Student: The target is the Cyclic-phosphate processing Receiver domain-containing protein from Stanwilliamsviridae.

Target sequence: MRVWLDDLREAPDGWLWLTSSHAAINWLEWARMMNVHPQVWSFDHDLGGDDTSRIVVLWMCEHNFWPVECKVHSANPVGIEWLRGMIQRYAPEGTLK

Starting nanobody, numbered sequentially: DVQLVESGGGSVQAGGSLRLSCAASGRTSRIQAMAWFRQAPGKEREFVVAIMRIDRSPSYADSVKGRFTISVDNAKDTVYLQMNSLKPEDTAVYYCAAVVDWAKARGYFDYWGLGTQVTVSS

A model of the two together, with the target as the first chain:
Amino acid sequence: MRVWLDDLREAPDGWLWLTSSHAAINWLEWARMMNVHPQVWSFDHDLGGDDTSRIVVLWMCEHNFWPVECKVHSANPVGIEWLRGMIQRYAPEGTLK
Amino acid sequence: DVQLVESGGGSVQAGGSLRLSCAASGRTSRIQAMAWFRQAPGKEREFVVAIMRIDRSPSYADSVKGRFTISVDNAKDTVYLQMNSLKPEDTAVYYCAAVVDWAKARGYFDYWGLGTQVTVSS
């Protein structure tokens, strides 16, 4: 399972496209209940309006529930640094690519 | 906008088999995932198996892995649950559930069937 979190840029073929932090967290609650870990999760930072993917990464920290691989595809350099820093610090070694 | 109807429940001796069906109708092209749940008397509803449209790789609960198999007939908008090597512990009402929109999924699933009874005797 590959997940693309982005409100504007369309997911690559075969990826699950989620467009808000709310949708991402609902999917993660479903995935955690079923013990289904995503293979790859690629984050945009800015998800429209005041919404960002920061709360999604915080959810992953809180529940210790991580994709096998995390990537960041944002154009926001402050957002990239925040997301990558949190994943590097709290996710299992080797998660951030 | 989606209706789910389970069928195929019944009584069987331990070690036997049953095949459940979940027929979906309405705006079925919007379904993103389908699952089976079960609820025994006095217990909380428990996950059995789920399958997503985009991946079609099913996820089974440990208690049924190797005994139960989910399959999909897209032409009939129907999902099947083949239950083999049944045990008395499998006795429950089995529910089909579906997700249409992850942003609006309250409690993980938007739509539920009314359930079908499975009873496994010793």
């Amino acid at each position: 399972m590959r997940v693309w979190l982005d409100d504007l840029r369309e997911a690559p073929d075969g990826w699950l496209w989620l467009t808000s932090s709310h949708a991402a967290i609902n999917w993660l609650e479903w995935a955690r209940m079923m013990n289904v870990h995503p293979q790859v999760w690629s984050f945009d930072h800015d998800l429209g309006g005041d919404d960002t993917s920061r709360i999604v990464v915080l959810w992953m920290c809180e529940h210790n529930f991580w994709p096998v691989e995390c990537k960041v595809h944002s154009a926001n350099p402050v957002g990239i640094e925040w997301l990558r820093g949190m994943i590097q610090r709290y996710a299992p070694e080797g998660t951030l690519k | 906008d989606v209706q789910l109807v389970e069928s195929g429940g019944g009584s069987v001796q331990a070690g036997g088999s049953l095949r459940l069906s979940c027929a979906a109708s309405g705006r079925t092209s919007r379904i993103q995932a389908m699952a089976w749940f079960r609820q025994a008397p006095g217990k909380e509803r428990e996950f059995v198996v789920a399958i997503m449209r985009i991946d079609r790789s099913p996820s089974y609960a440990d208690s049924v892995k190797g005994r139960f198999t989910i399959s999909v007939d897209n032409a009939k908008d129907t999902v099947y649950l083949q239950m083999n090597s049944l045990k008395p512990e499998d006795t429950a009402v089995y529910y089909c559930a579906a997700v249409v929109d992850w942003a609006k999924a309250r409690g993980y699933f938007d739509y539920w069937g009314l359930g079908t009874q499975v009873t496994v005797s010793s």

Tutor: All structures and binding outcomes here come from computation, not measurement.

Student: Is D55S a neutral change for predicted binding?

Tutor: No, it's detrimental. Asp55, in the binder's CDR2, rests against the target's Met1, and with serine no reliable binding arrangement emerges. Aspartate's length or charge may matter at this end of the target chain.

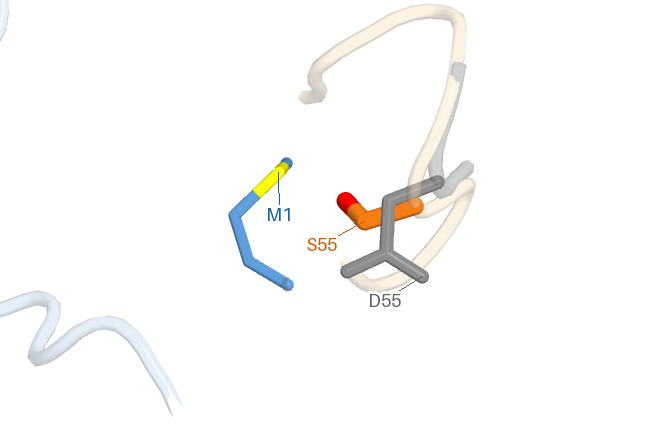
D55S beside target Met1, with the old side chain gray, the new one orange and target residues blue. These views use one predicted model apiece and draw its polar contacts as dashes; the text goes by what most predictions agree on, which may be fewer bonds.

Student: Would you label M52N a predicted gain, a loss or neutral?

Tutor: A large loss. Met52 in CDR2 lies against the target's Met1, Trp27 and Trp30, whereas the asparagine variant cannot be placed with confidence. A short, polar amide is probably a poor substitute for a flexible, greasy chain among those hydrophobic residues.

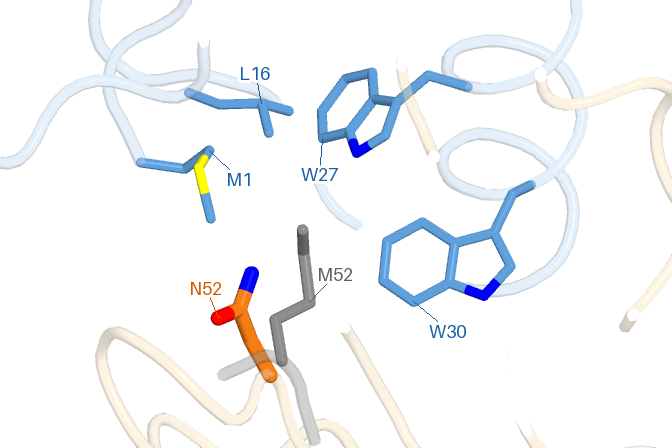
M52N laid onto the earlier design's pose, with target Met1, Leu16, Trp27 and Trp30.

Student: Is the variant with A50I and Y108L predicted to bind more strongly than the starting design?

Tutor: No, far more weakly. Ala50 in CDR2 touches the target's Met34, and Tyr108 in CDR3 covers its Glu29, Trp30 and Met33. The variant has no dependable pose. Isoleucine might crowd Met34, but this pair alone cannot tell us which mutation is responsible.

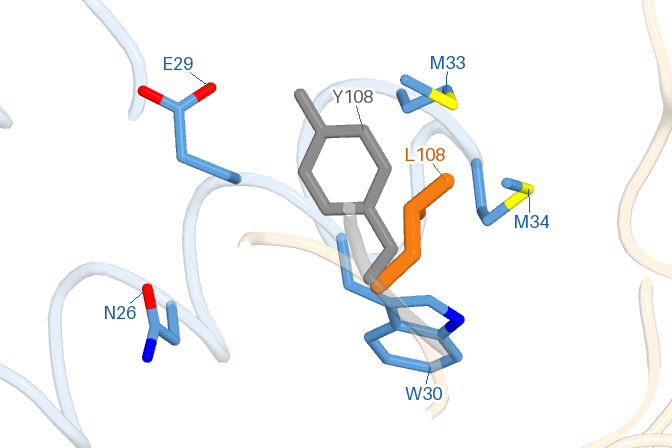
Y108L with target Asn26, Glu29, Trp30, Met33 and Met34.

Student: Do I54Y and S59F give better predicted affinity?

Tutor: No, poorer affinity. In CDR2, Ile54 meets the target's Met1, Gly14 and Trp15, while Ser59 just grazes its Val36. With both replaced, the binding geometry becomes uncertain. Either aromatic ring could be too bulky for its site.

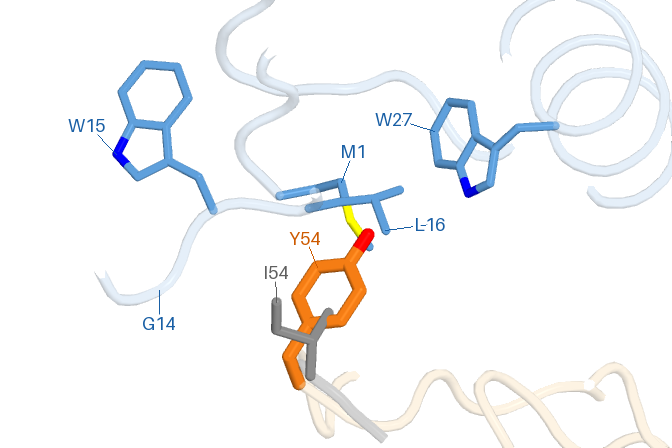
I54Y with target Met1, Gly14, Trp15, Leu16 and Trp27.

Student: Do A103P and Y108F bring about stronger modelled binding?

Tutor: No, it weakens greatly, and no trustworthy pose remains. Ala103 in CDR3 makes a backbone hydrogen bond to the target's His22 and touches its Ala23. Proline restricts the backbone and lacks an amide hydrogen, so it could disturb this loop. The binder's Tyr108 loses its hydroxyl at the same time, however, so the cause is unsettled.

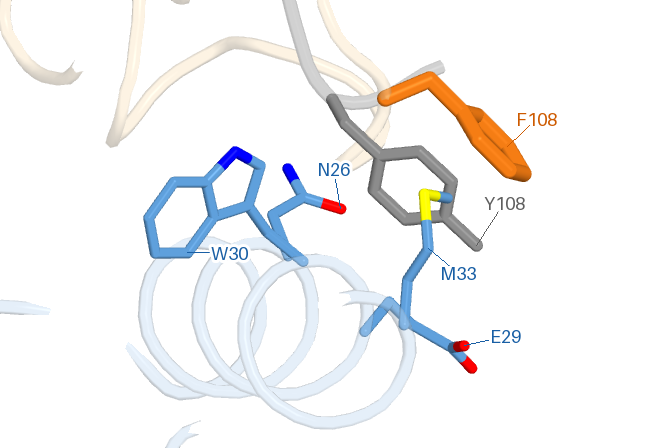
Y108F with target Asn26, Glu29, Trp30 and Met33.

Student: Are W102M and A103S together neutral for predicted binding?

Tutor: No, they're highly detrimental. Trp102 in CDR3 nestles against the target's Leu18, Trp27 and Trp30, and its backbone hydrogen-bonds to Asn26. The variant has no well-defined placement. Methionine may fail to replace that broad ring, though adding a hydroxyl at binder position 103, near target Ala23, could also contribute.

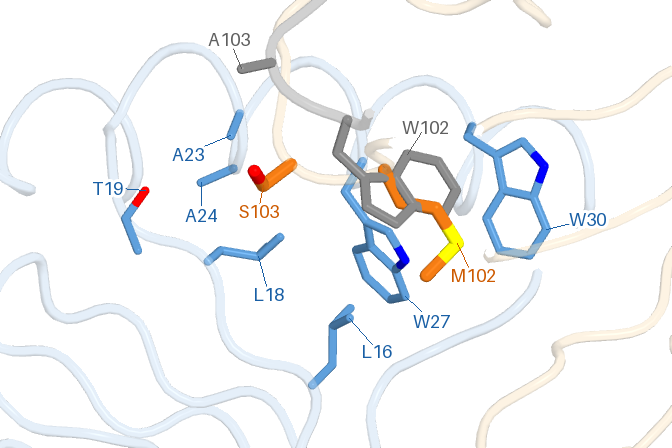
W102M and A103S laid onto the earlier design's pose, with target Leu16, Leu18, Thr19, Ala23, Ala24, Trp27 and Trp30.

Student: Is Y108F alone a predicted gain, a loss or neutral?

Tutor: Neutral. Phenylalanine covers the target's Glu29, Trp30 and Met33 as tyrosine does, and the binder's Ala50 now touches Trp30. The hydroxyl seems dispensable, which points to the proline as the likely problem in the A103P and Y108F pair.

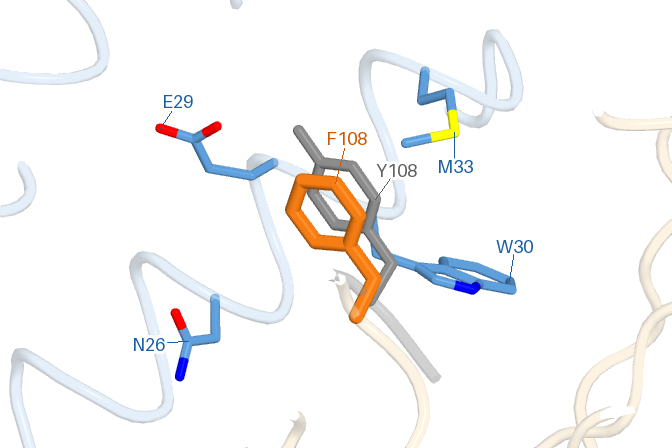
Y108F, as a single mutation, with target Asn26, Glu29, Trp30 and Met33.

Student: Is the Y108Q variant expected to be a stronger binder?

Tutor: No, about equivalent. Glutamine gives up tyrosine's contacts and makes no lasting ones of its own. Meanwhile, the binder's Ala50 reaches target Trp30, and the backbone of its Ala105 hydrogen-bonds to target Asn26. These additions may offset the loss, and an aromatic ring here appears optional.

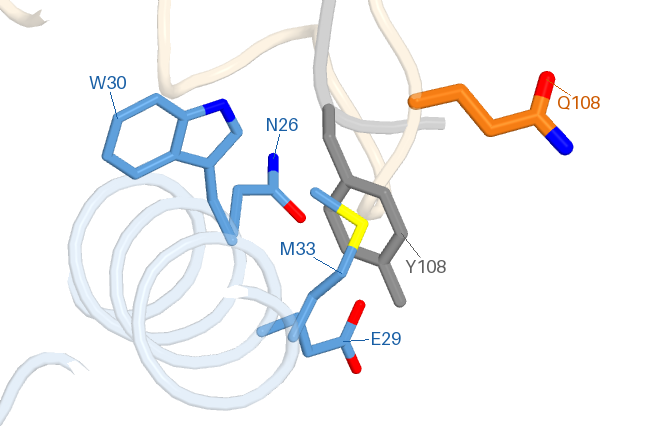
Y108Q with target Asn26, Glu29, Trp30 and Met33.

Student: Does S59N give the binder better predicted affinity?

Tutor: No, about equal affinity. Asparagine leans on the target's Val36, which serine only brushes. A polar amide against a hydrophobic side chain probably earns little, so the starting design remains the best so far.

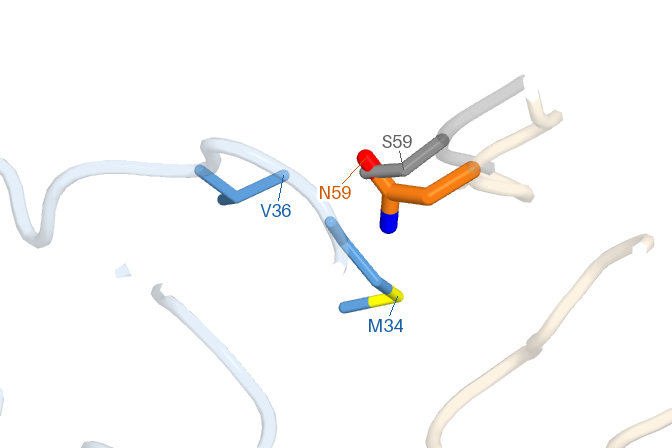
S59N with target Met34 and Val36.

Student: Does W102A bring about stronger predicted binding?

Tutor: No, binding weakens sharply, and the complex is no longer modelled with confidence. Alanine keeps the backbone that could bond to target Asn26, but removes the ring that fits against Leu18, Trp27 and Trp30. As a lone mutation, it is good evidence that this large side chain anchors the binder.

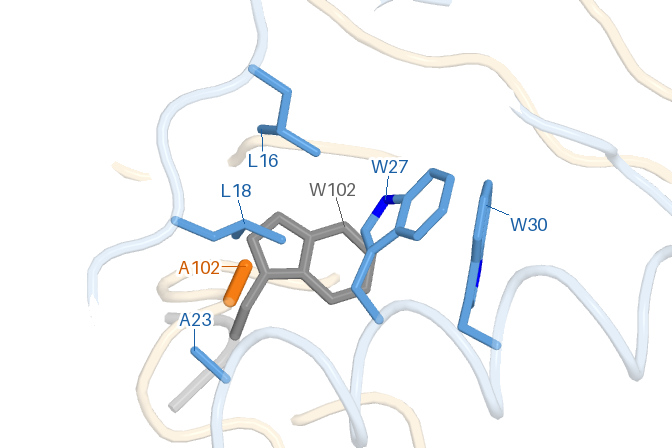
W102A laid onto the earlier design's pose, with target Leu16, Leu18, Ala23, Trp27 and Trp30.

Student: Is Y108L by itself neutral for predicted binding?

Tutor: No, it's beneficial, and this becomes the best design so far. Leucine loses tyrosine's contact with target Glu29 but keeps Trp30 and Met33. The binder's Ala33 and Ala50 now reach Trp30, and its framework Phe37 reaches target Met34. A compact hydrophobic side chain may let this helix sit closer. The result also implicates A50I in the earlier loss with Y108L.

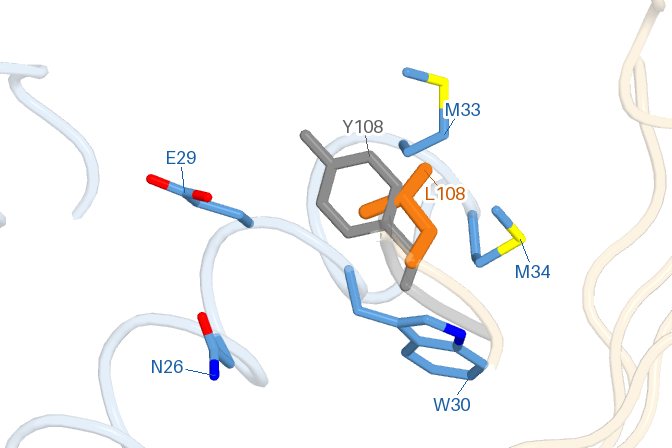
Y108L, as a single mutation, with target Asn26, Glu29, Trp30, Met33 and Met34.

Student: With Leu108 carried forward, how would you label M52W plus S59L: predicted gain, loss or neutral?

Tutor: A large loss. In the best design so far, Met52 fits among the target's Met1, Leu16, Trp27 and Trp30, and Ser59 hydrogen-bonds to the target backbone at Met34 and Asn35. The variant finds no convincing pose. Tryptophan may overfill the first site, and leucine's side chain cannot make those bonds, but their effects aren't separated.

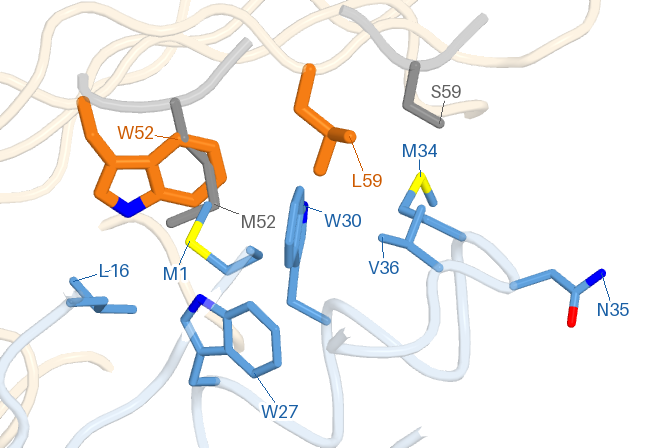
M52W and S59L with target Met1, Leu16, Trp27, Trp30, Met34, Asn35 and Val36.

Student: Is the R56G variant a stronger predicted binder than the best design so far?

Tutor: No, weaker. Neither arginine nor glycine at this CDR2 position keeps in contact with the target, yet the binder's Ser59 loses its hydrogen bond to the backbone of target Met34. The effect may be indirect, through the loop's shape, though the contacts don't establish that.

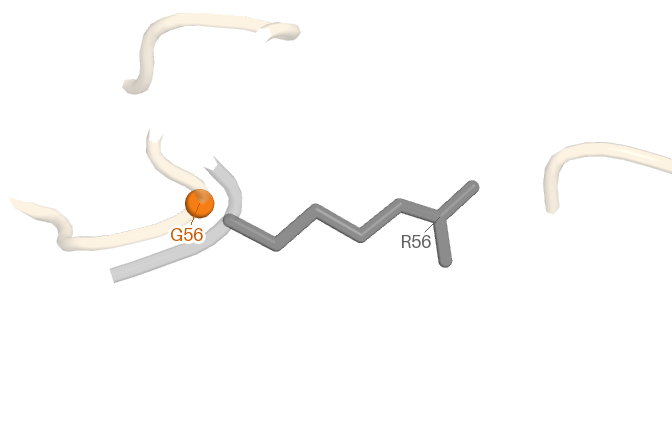
R56G, with no target residue close enough to be drawn.

Student: Do I54V and K104R give better modelled affinity?

Tutor: Yes, better affinity, and both are carried forward. The binder's Ile54 touches target Met1 and Gly14, while the shorter valine touches Met1 and Leu16. In CDR3, Lys104 has no persistent contact, but Arg104 hydrogen-bonds through its backbone to target Asn26. Either could help, and nothing suggests a new salt bridge.

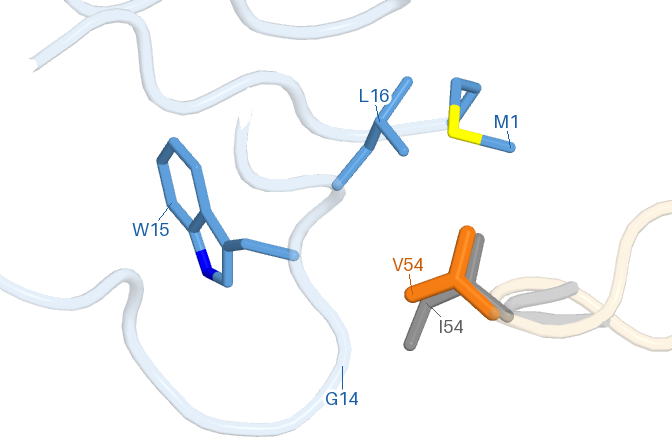
I54V with target Met1, Gly14, Trp15 and Leu16.

Student: Do A103G and A105L bring about stronger predicted binding?

Tutor: Yes, much stronger, and both join the best design so far. Gly103 gives up alanine's backbone hydrogen bond to target His22 and only skims His22, Ala23 and Asn26. Where Ala105 scarcely reaches the target, Leu105 rests on Asn26 and bonds to it through its backbone. The binder's Arg104 loses its bond to Asn26, while its Leu108 gains a backbone bond to target Trp30. Glycine's flexibility and leucine's larger surface may reseat CDR3 along the helix, but the credit belongs to the pair.

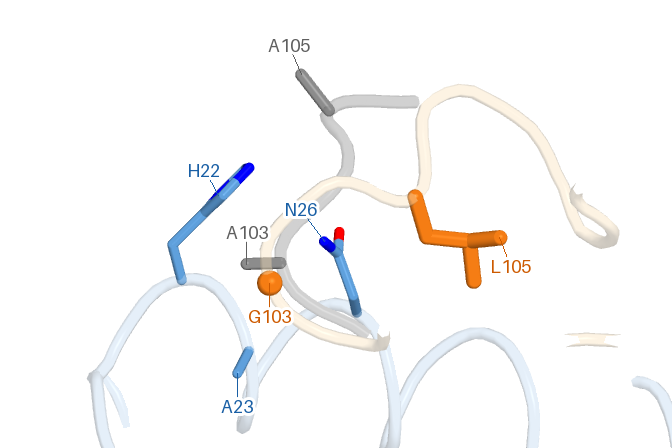
A103G and A105L with target His22, Ala23 and Asn26.

Student: Is combining D55G with L108V neutral for predicted binding?

Tutor: No, it's severely detrimental. The binder's Asp55 touches target Met1 and hydrogen-bonds to its backbone, and glycine does neither. Val108 keeps target Met33 but loses leucine's packing and backbone bond with Trp30. The binder's Val54 also leaves Met1, and its Leu105 loses the bond to target Asn26. Both shortened side chains may loosen the fit, in unknown proportions.

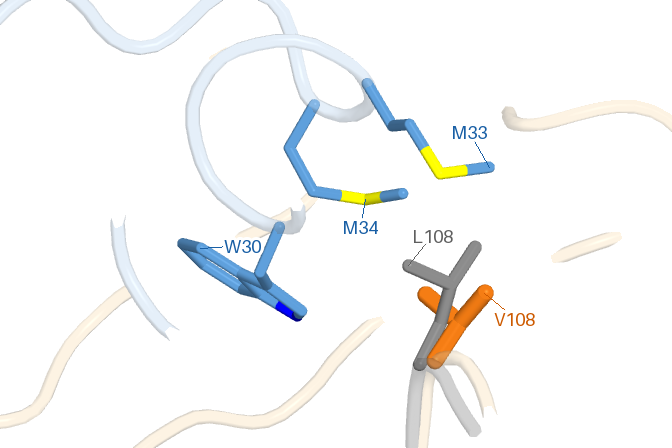
L108V with target Trp30, Met33 and Met34.

Student: Do V54I and R56G make a predicted gain, a loss or neither?

Tutor: Neither, so the best design so far stays. Isoleucine keeps valine's contacts with target Met1 and Leu16 and adds Gly14 and Trp15, while binder position 56 still has no stable contact. Since R56G alone hurt earlier, isoleucine may compensate, or glycine may be better tolerated in this design. The contacts don't decide between those readings.

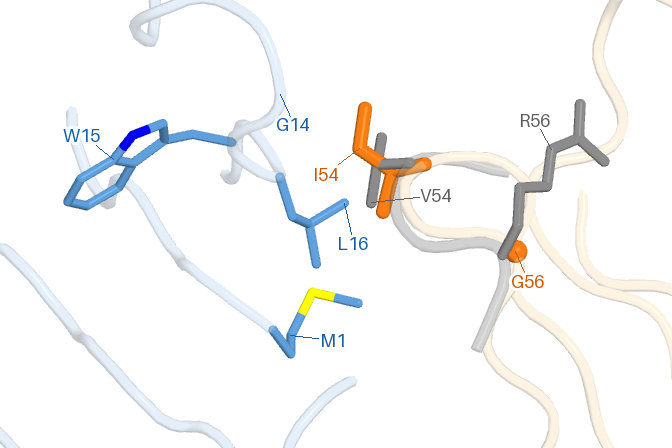
V54I and R56G with target Met1, Gly14, Trp15 and Leu16.

Student: Is the F109I variant expected to bind more strongly?

Tutor: No, much more weakly. Phe109 in CDR3 spans the target's Trp30 and Met34, whereas isoleucine reaches only Trp30. The binder's Phe37 picks up target Met33, but Ala50 loses target Met34, Met52 loses target Leu16, and Ser59 loses its bond to the Met34 backbone. The ring seems to support the fit of CDR2 as well as its own.

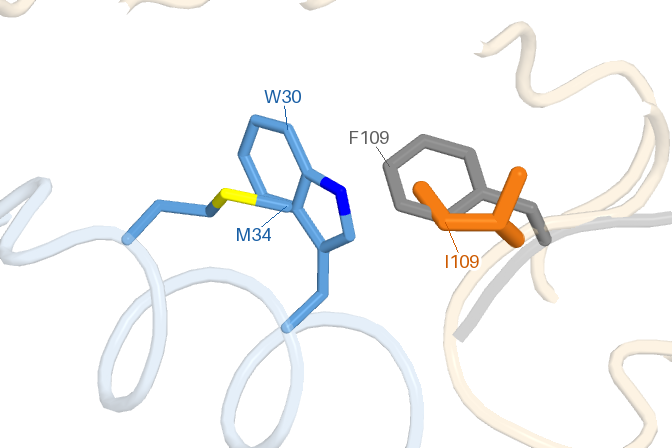
F109I with target Trp30 and Met34.

Student: Which design is best overall?

Tutor: The one carrying I54V, A103G, K104R, A105L and Y108L. It is predicted to bind far better than the starting design, with a confidently modelled interface.

Final sequence: DVQLVESGGGSVQAGGSLRLSCAASGRTSRIQAMAWFRQAPGKEREFVVAIMRVDRSPSYADSVKGRFTISVDNAKDTVYLQMNSLKPEDTAVYYCAAVVDWGRLRGLFDYWGLGTQVTVSS

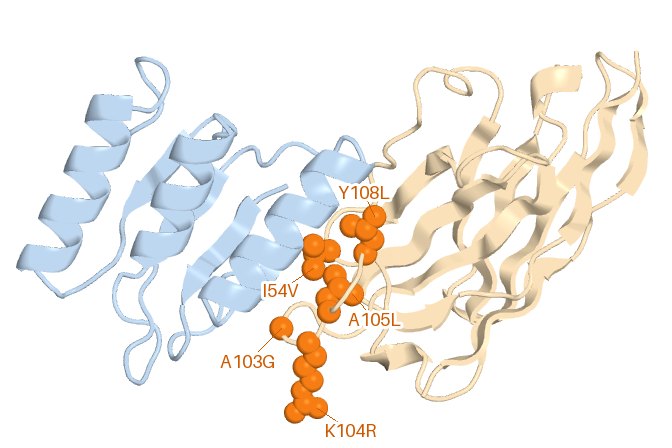
The whole final complex, with the target pale blue, the binder pale orange and side chains that differ from the start as orange spheres.

Student: What does this target want from a binder?

Tutor: The predictions favor a close hydrophobic fit around the target's Trp27, Trp30 and Met34. On the binder, that means a broad aromatic ring at Trp102, another at Phe109 and a flexible nonpolar chain at Met52. Leucine does best of the residues tried at 108, and the framework's Phe37 and Phe47, with the small Ala50, cover target Met34.

Around that core, they favor the binder's Gly103 and Leu105 as a pair, with CDR3 backbone bonds to target Asn26 and Trp30. In CDR2, they favor valine or perhaps isoleucine at 54, Asp55 beside target Met1, and a small polar residue at 59. Arg56 is safer kept, and Arg104 is supported only alongside Val54.

They argue against shrinking the binder's Trp102 or Phe109, putting a short polar residue at 52, or replacing Asp55 with serine. On the weaker evidence of paired mutations, they also discourage proline at 103, valine at 108 and extra bulk at 50, 52, 54 or 59.